# Minibinder variants against a ricin B lectin domain-containing protein

A tryptophan on a strand stands out at the site considered here, on a ricin B lectin domain-containing protein. The rest of the site is built from loops carrying aspartate, glutamate, histidine and leucine.

Target sequence: MVHAGGIYVLKNQNTDTVLDENQGNNWVRAWGGNGGDNQKWELNRDGPGHRWWLRNIATGRYLAPENEDLGAALRTNDEPFLWHISDDEGGHRLQIHHDLDLHIDVKDASRDDDTVVLLWERKGNNQVWILEDA

Starting minibinder, 83 residues: MSLRERYEEDVGPFFRRPGEASLPQLRALARQANAAQRLSLRRAEESSDEGEARFYRALARRYLREKQAARRRLRELLAAQAR

The two are predicted to dock like this:
Amino acid sequence: MVHAGGIYVLKNQNTDTVLDENQGNNWVRAWGGNGGDNQKWELNRDGPGHRWWLRNIATGRYLAPENEDLGAALRTNDEPFLWHISDDEGGHRLQIHHDLDLHIDVKDASRDDDTVVLLWERKGNNQVWILEDA
Amino acid sequence: MSLRERYEEDVGPFFRRPGEASLPQLRALARQANAAQRLSLRRAEESSDEGEARFYRALARRYLREKQAARRRLRELLAAQAR
Repeated sequence: MVHAGGIYVLKNQNTDTVLDENQGNNWVRAWGGNGGDNQKWELNRDGPGHRWWLRNIATGRYLAPENEDLGAALRTNDEPFLWHISDDEGGHRLQIHHDLDLHIDVKDASRDDDTVVLLWERKGNNQVWILEDA
Repeated sequence: MSLRERYEEDVGPFFRRPGEASLPQLRALARQANAAQRLSLRRAEESSDEGEARFYRALARRYLREKQAARRRLRELLAAQAR
């Protein structure tokens, strides 16, 4: 269960890599878990629904797509961005609040470090994230 | 104003076939279909009349299909560019 104010590592169910902010440029990718603060995210709920924002512990910046189109890469911004978080397949999907058909996806389910993370239509469990207490 | 006329005024032009559209055009079409879907769902939720609500839910499903068609074509074009 995701709790407001909780700090998590988001581990991809398929690849076992984690959501990682590149502190040099603020783009977000999938990377092997290493315990760094740039792989830790504070989740908070915005209101009484499935709307959440995710703040990176290392940078204090908020997870956001570069734009809300199919194929958009992920980064962080100074302003919060609202994600819809739903339960699925024993984990969680993070979806564009205004377009629930776009999910955070590890490109091609690659297990490599520095793998692109992007918005994609619903597919396999490379779009499912296990929130591990940090 | 009829439900159809209100729908056309609220959501603008109907979505067209995406077959020969460019990447920017397909992205715009997907965004338009998404907005139309969201508006239709909101209209259905606001309706006190069951018939009107069903009409708007049907419209929302239509726009979902149009959005998905545009995105299928987008996937094909994005995959072709990845080479």

All structures and outcomes are computed: a prediction, not an experiment, settles each comparison. Each candidate adds binder mutations to the current lead, initially the starting design, and replaces that lead only by outranking it.

## Candidate 1: R38L

R38L, in binder helix 2, ranks lower than the starting design. A long, positively charged side chain gives way to a shorter hydrophobic one. Neither design is placed reliably on the target, so no contact can account for the difference.

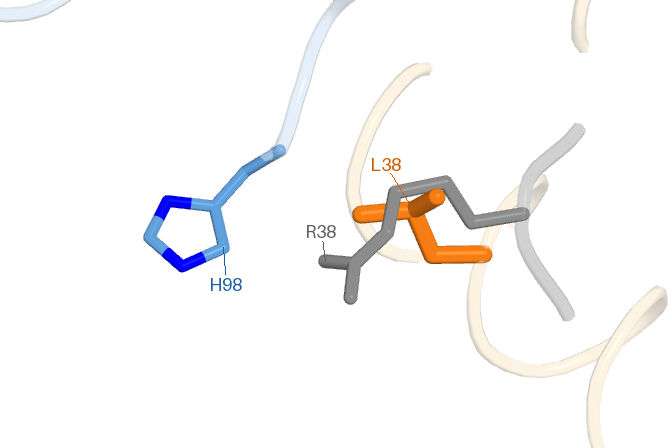
Close-up of R38L with target His98, showing the old side chain in gray, the new one in orange and the target residue in blue. Dashes in these pictures mark polar contacts in a single prediction; the text goes by what most predictions agree on, which may be fewer bonds.

## Candidate 2: E20D/Q32M/K67R

With E20D/Q32M/K67R, predicted affinity decreases. The mutations shorten an acidic loop residue, replace an amide in helix 2 with a thioether and enlarge a basic group in helix 3. The binder's position remains uncertain, and their effects cannot be separated.

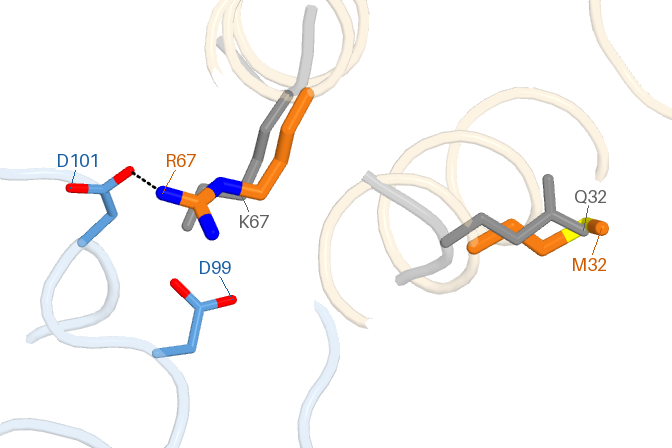
Close-up of K67R and Q32M with target Asp99 and Asp101.

## Candidate 3: R71N

R71N makes the modelled interaction weaker. Asparagine lacks the charge and reach of arginine and is generally less suited to a helix, here helix 3. Without a dependable model of either complex, the cause stays open.

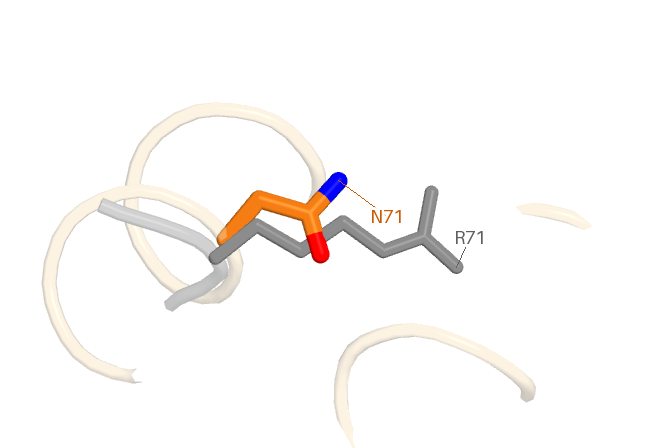
Close-up of R71N, with the previous binder superimposed on the new pose.

## Candidate 4: R38D/L64F/K67G

Computed binding goes down with R38D/L64F/K67G. A charge is reversed in helix 2, while helix 3 gains an aromatic ring and trades a lysine for glycine. Glycine tends to loosen helices, but there are no trustworthy contacts to implicate any one change.

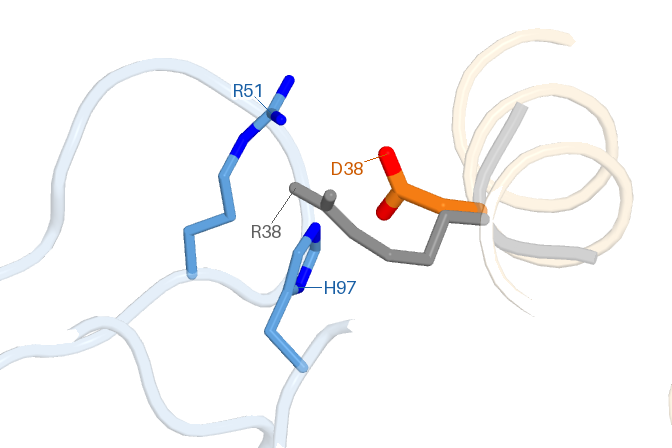
Close-up of R38D with target Arg51 and His97, the previous binder superimposed on the new pose.

## Candidate 5: Q68S

Predicted affinity falls with Q68S. This helix 3 position stays polar and neutral but loses length. How either side chain meets the target is unresolved.

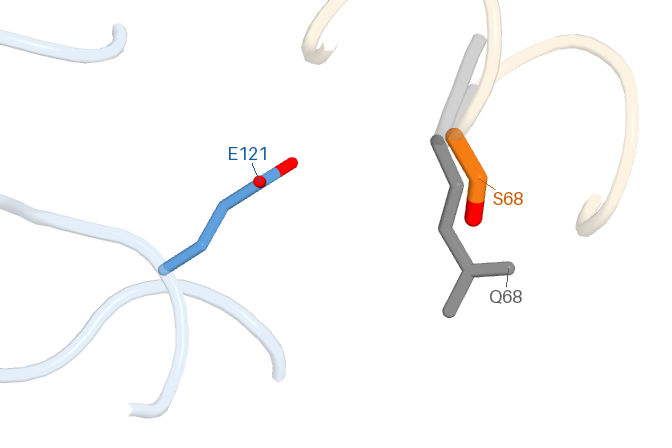
Close-up of Q68S with target Glu121.

## Candidate 6: K67R

On its own, K67R ranks lower than the current lead. The positive charge in helix 3 is retained, which suggests that side-chain shape also matters, although the docking is too uncertain to show how.

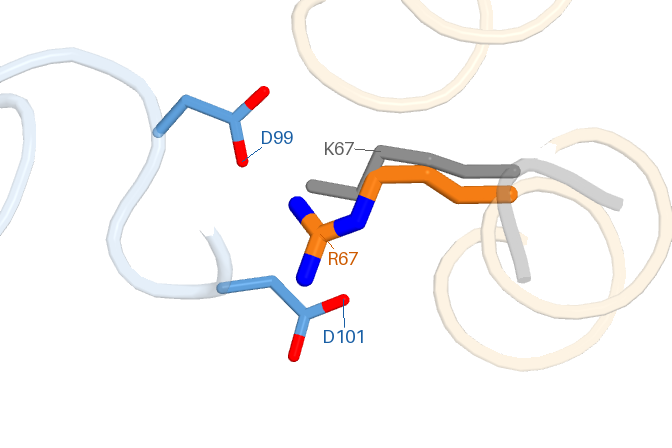
Close-up of K67R with target Asp99 and Asp101.

## Candidate 7: R71M

R71M decreases predicted affinity. Methionine keeps much of arginine's length without its charge. Since asparagine also fares worse at this binder position, charge may be what is missed, an inference with no reliable contacts behind it at this stage.

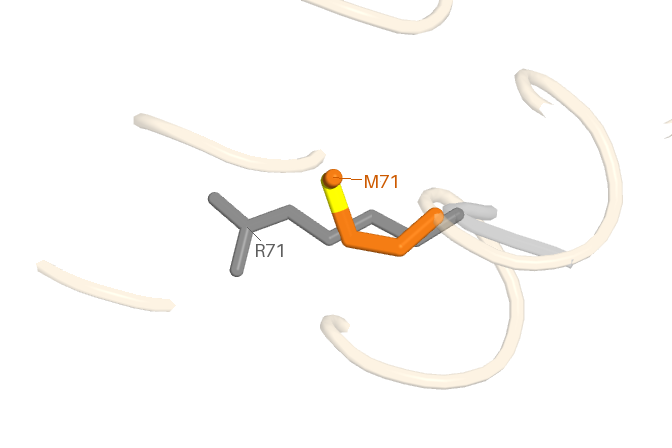
Close-up of R71M, with the previous binder overlaid on the new pose.

## Candidate 8: N34D/A36V/R38E

The modelled interaction gets weaker with N34D/A36V/R38E. Helix 2 gains two acidic groups and a β-branched valine. Added negative charge could be unwelcome near the target's acidic loops, but the complex is too poorly defined to confirm this.

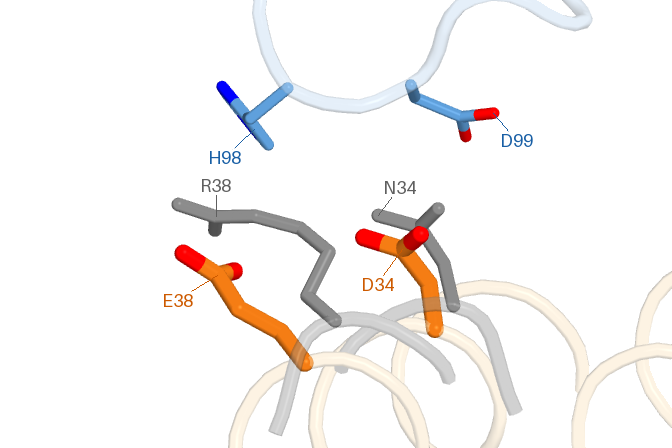
Close-up of N34D and R38E with target His98 and Asp99.

## Candidate 9: K67R/R75N/L78Y

K67R/R75N/L78Y lowers computed binding. Helix 3 loses a positive charge and gains a phenol ring, alongside a mutation already unfavorable alone. The binder still has no settled placement, and the share due to each change is unknown.

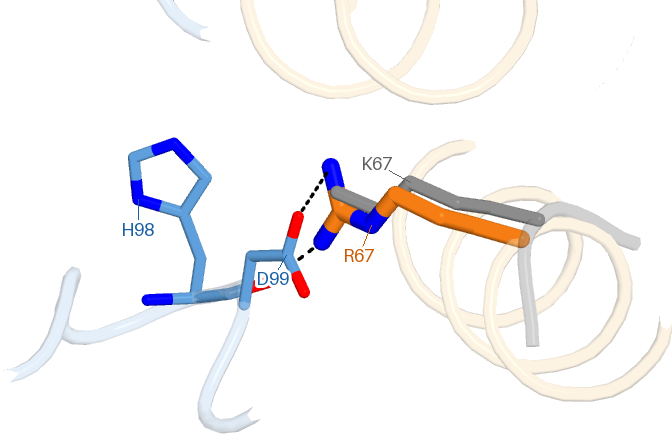
Close-up of K67R with target His98 and Asp99, the previous binder overlaid on the new pose.

## Candidate 10: N34I/L74M/R75H

With N34I/L74M/R75H, predicted affinity falls. An amide in helix 2 becomes a hydrophobic group, and helix 3 receives a flexible methionine and a mostly neutral histidine. No dependable contacts explain the result, and the starting design remains the current lead.

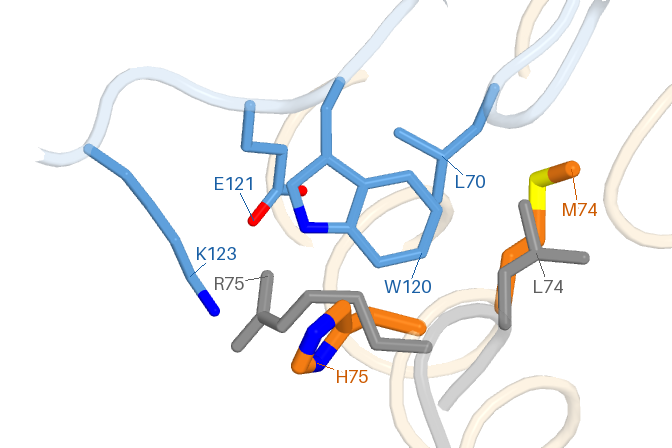
Close-up of R75H and L74M with target Leu70, Trp120, Glu121 and Lys123.

## Candidate 11: R27N/R38L/L74V

R27N/R38L/L74V ranks far higher and becomes the current lead. The binder now takes up a well-defined position. In helix 2, its Asn27 rests against target Asp69 and its Leu38 against target His98, while Val74 in helix 3 meets target Leu70.

All three new side chains are smaller than those they replace, which may let the helices settle against the target's loops. R38L alone is unfavorable in the starting design, so the gain appears to need at least one of the other mutations, but this comparison cannot say which.

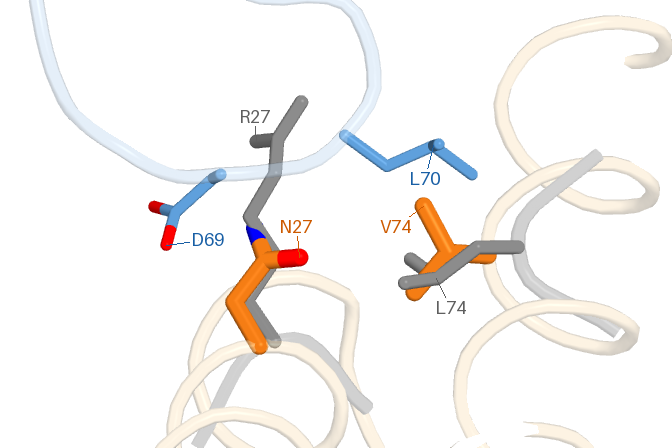
Close-up of R27N and L74V with target Asp69 and Leu70.

## Candidate 12: N34Y

N34Y makes the modelled interaction much weaker. In the current lead, binder Asn34 hydrogen-bonds to the backbone of target His98 and lies against target Asp99. With tyrosine, the binder as a whole loses its defined placement. A short amide suits a close approach to the target backbone, and a bulky ring probably cannot fit the same space or make the same bond.

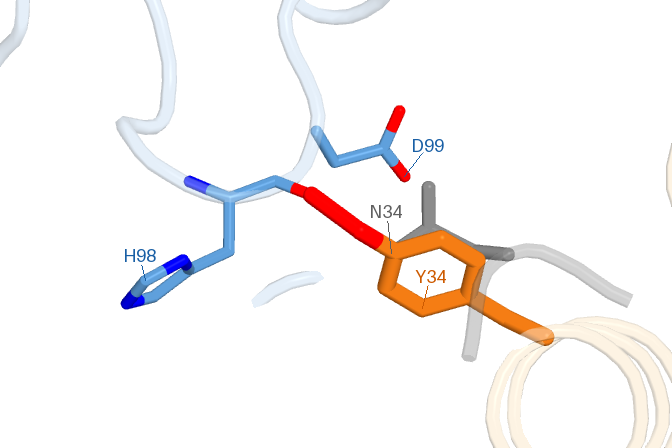
Close-up of N34Y with target His98 and Asp99.

## Candidate 13: F14Y/N27R/K67R

Predicted affinity falls sharply with F14Y/N27R/K67R. Beforehand, binder Asn27 touches target Asp69, binder Lys67 forms salt bridges with target Asp99 and Asp101, and Phe14, in a binder loop, makes no consistent contact. Afterwards, the complex is no longer reliably predicted. The two interface mutations are the likelier causes, though neither is isolated here. Evidently an acidic neighbor on the target does not guarantee a benefit from arginine.

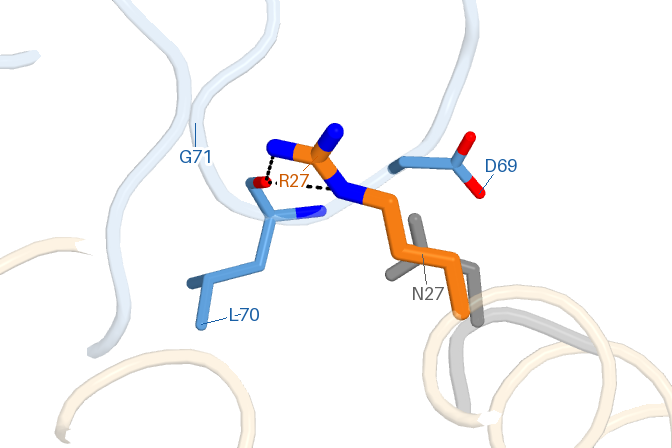
Close-up of N27R with target Asp69, Leu70 and Gly71.

## Candidate 14: L38F

Computed binding goes up with L38F, and the mutation is carried forward. Both leucine and phenylalanine at this helix 2 position lie against target His98. Because the partner is unchanged, the gain plausibly comes from a better fit, with a flat aromatic ring offering the imidazole a broader surface than a branched aliphatic chain does.

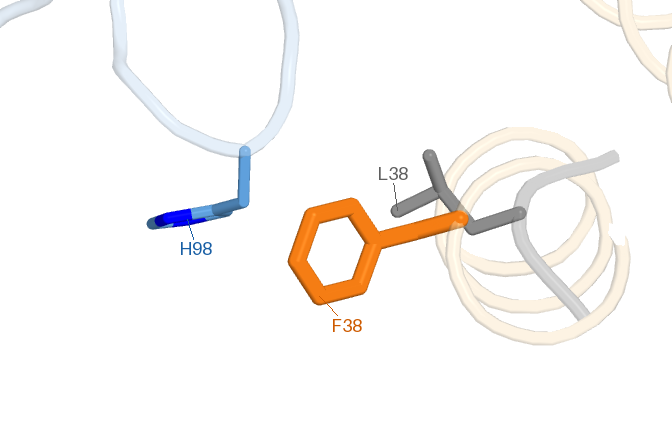
Close-up of L38F with target His98.

## Candidate 15: Q68R

Q68R greatly increases predicted affinity and joins the current lead. Binder Gln68 only grazes target Asp101 and Glu121, whereas arginine forms a salt bridge with Asp101. The longer, charged side chain appears to turn a marginal helix 3 position into a useful one, engaging a carboxylate that also pairs with binder Lys67.

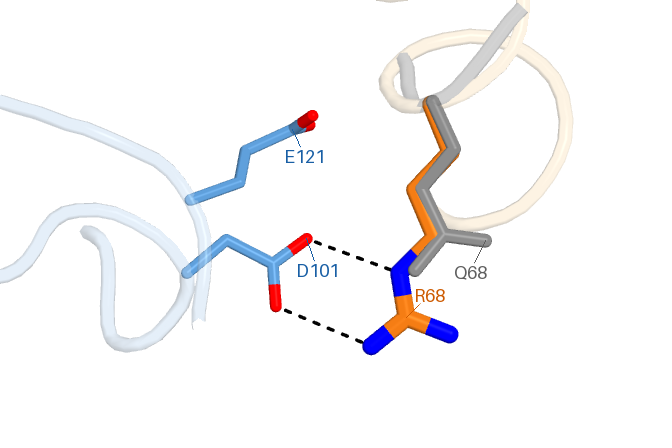
Close-up of Q68R with target Asp101 and Glu121.

## Candidate 16: R71Y

R71Y ranks far lower than the current lead. Binder Arg71 forms a salt bridge with target Asp99 and runs alongside target Leu102 and Glu121. Tyrosine keeps the latter contacts and adds target Leu70, but offers Asp99 only a hydrogen bond. Binder Asn27 also gains a hydrogen bond to the backbone of target Leu70. These additions apparently cannot make up for the lost charge pair on such an acidic surface.

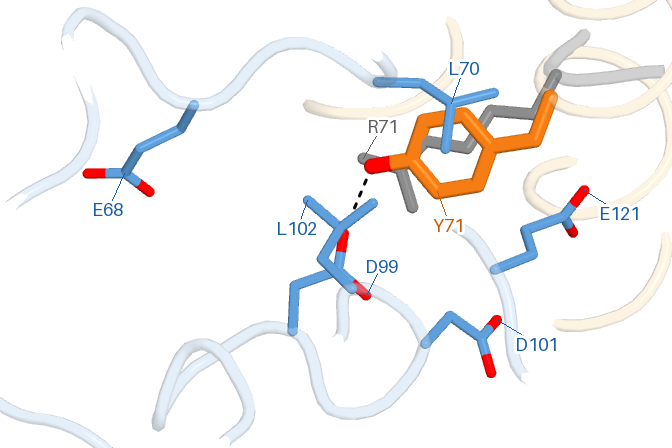
Close-up of R71Y with target Glu68, Leu70, Asp99, Asp101, Leu102 and Glu121.

## Candidate 17: V74L

With V74L, which restores the starting residue, computed binding goes down steeply. Binder Val74 sits against target Leu70, but leucine, despite its extra carbon, hardly meets it. Binder Arg75 also loses its contact with that target leucine. The compact valine probably lets this part of helix 3 seat closely, and the reversal supports a role for L74V in the gain of candidate 11.

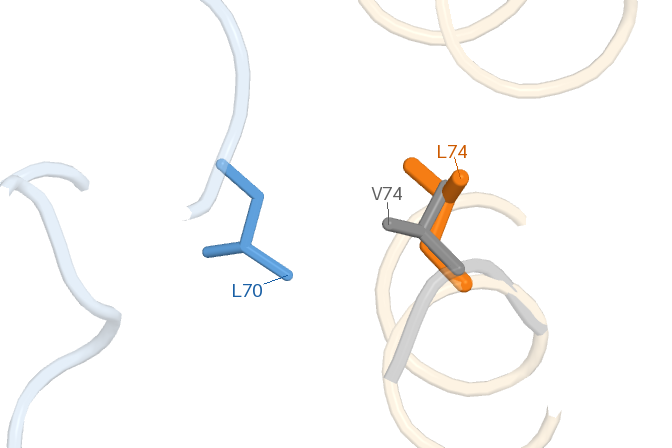
Close-up of V74L with target Leu70.

## Candidate 18: R71H

The modelled interaction gets far weaker with R71H. Histidine touches target Leu70 and Leu102 but gives up arginine's salt bridge to Asp99 and its contact with Glu121. Binder Asn27 gains a hydrogen bond to the backbone of target Leu70, while binder Arg75 loses its packing against that residue. Every replacement tried at binder position 71 lacks a full positive charge and ranks lower, which points to the charge as important.

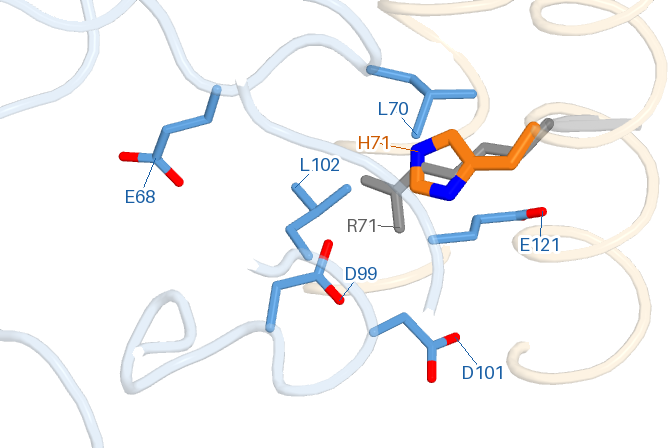
Close-up of R71H with target Glu68, Leu70, Asp99, Asp101, Leu102 and Glu121.

## Candidate 19: R68K

Predicted affinity decreases with R68K, so arginine is retained. Binder Arg68 pairs with target Asp101, whereas lysine only brushes Asp101 and Glu121, much as glutamine does. Positive charge alone seems insufficient here, and the salt bridge may require arginine's extra reach or its broad guanidinium group.

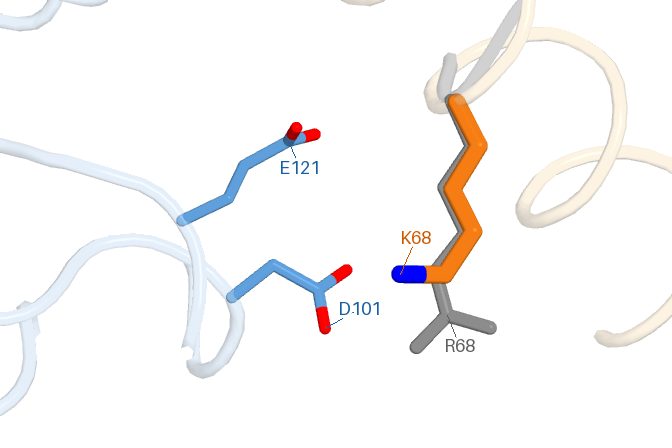
Close-up of R68K with target Asp101 and Glu121.

## Final design: R27N/R38F/Q68R/L74V

Candidate 15 is the best design overall. It ranks far higher than the starting design, and its interface is predicted with confidence.

Final sequence: MSLRERYEEDVGPFFRRPGEASLPQLNALARQANAAQFLSLRRAEESSDEGEARFYRALARRYLREKRAARRRVRELLAAQAR

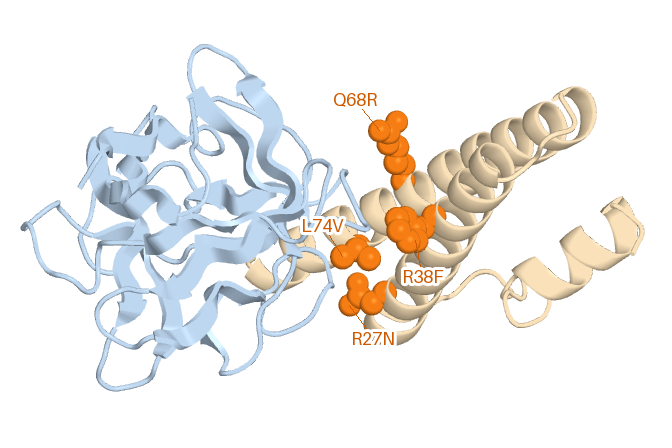
The whole final complex, with the target in pale blue, the binder in pale orange and the side chains that differ from the start as orange spheres.

## What the predictions favor against this target

The predictions favor basic side chains on binder helix 3 facing the target's acidic cluster. Binder Lys67 pairs with target Asp99 and Asp101, and binder Arg68 with Asp101. Binder Arg71 pairs with target Asp99 while lying along Leu102 and Glu121. Further along the helix, a compact Val74 suits target Leu70. Binder Arg75 contacts target Leu70 and Trp120 and forms a salt bridge with Glu121, and binder Leu78 rests on Trp120. Neither of these last two binder positions is varied alone, so their preferences are less certain.

On helix 2, the favored pattern is a small amide at position 34 to hydrogen-bond with the backbone of target His98, and phenylalanine at position 38 to pack against the same histidine. Target Asp69 is met by binder Asn27, whose effect is never isolated, and by a salt bridge from binder Arg31, which is never varied.

The changes to avoid in the binder are a bulky ring at position 34, leucine in place of valine at 74, and loss of the arginine at 71, even when the replacement adds contacts. Lysine and arginine are also not interchangeable: predicted affinity is higher with lysine at 67 and with arginine at 68.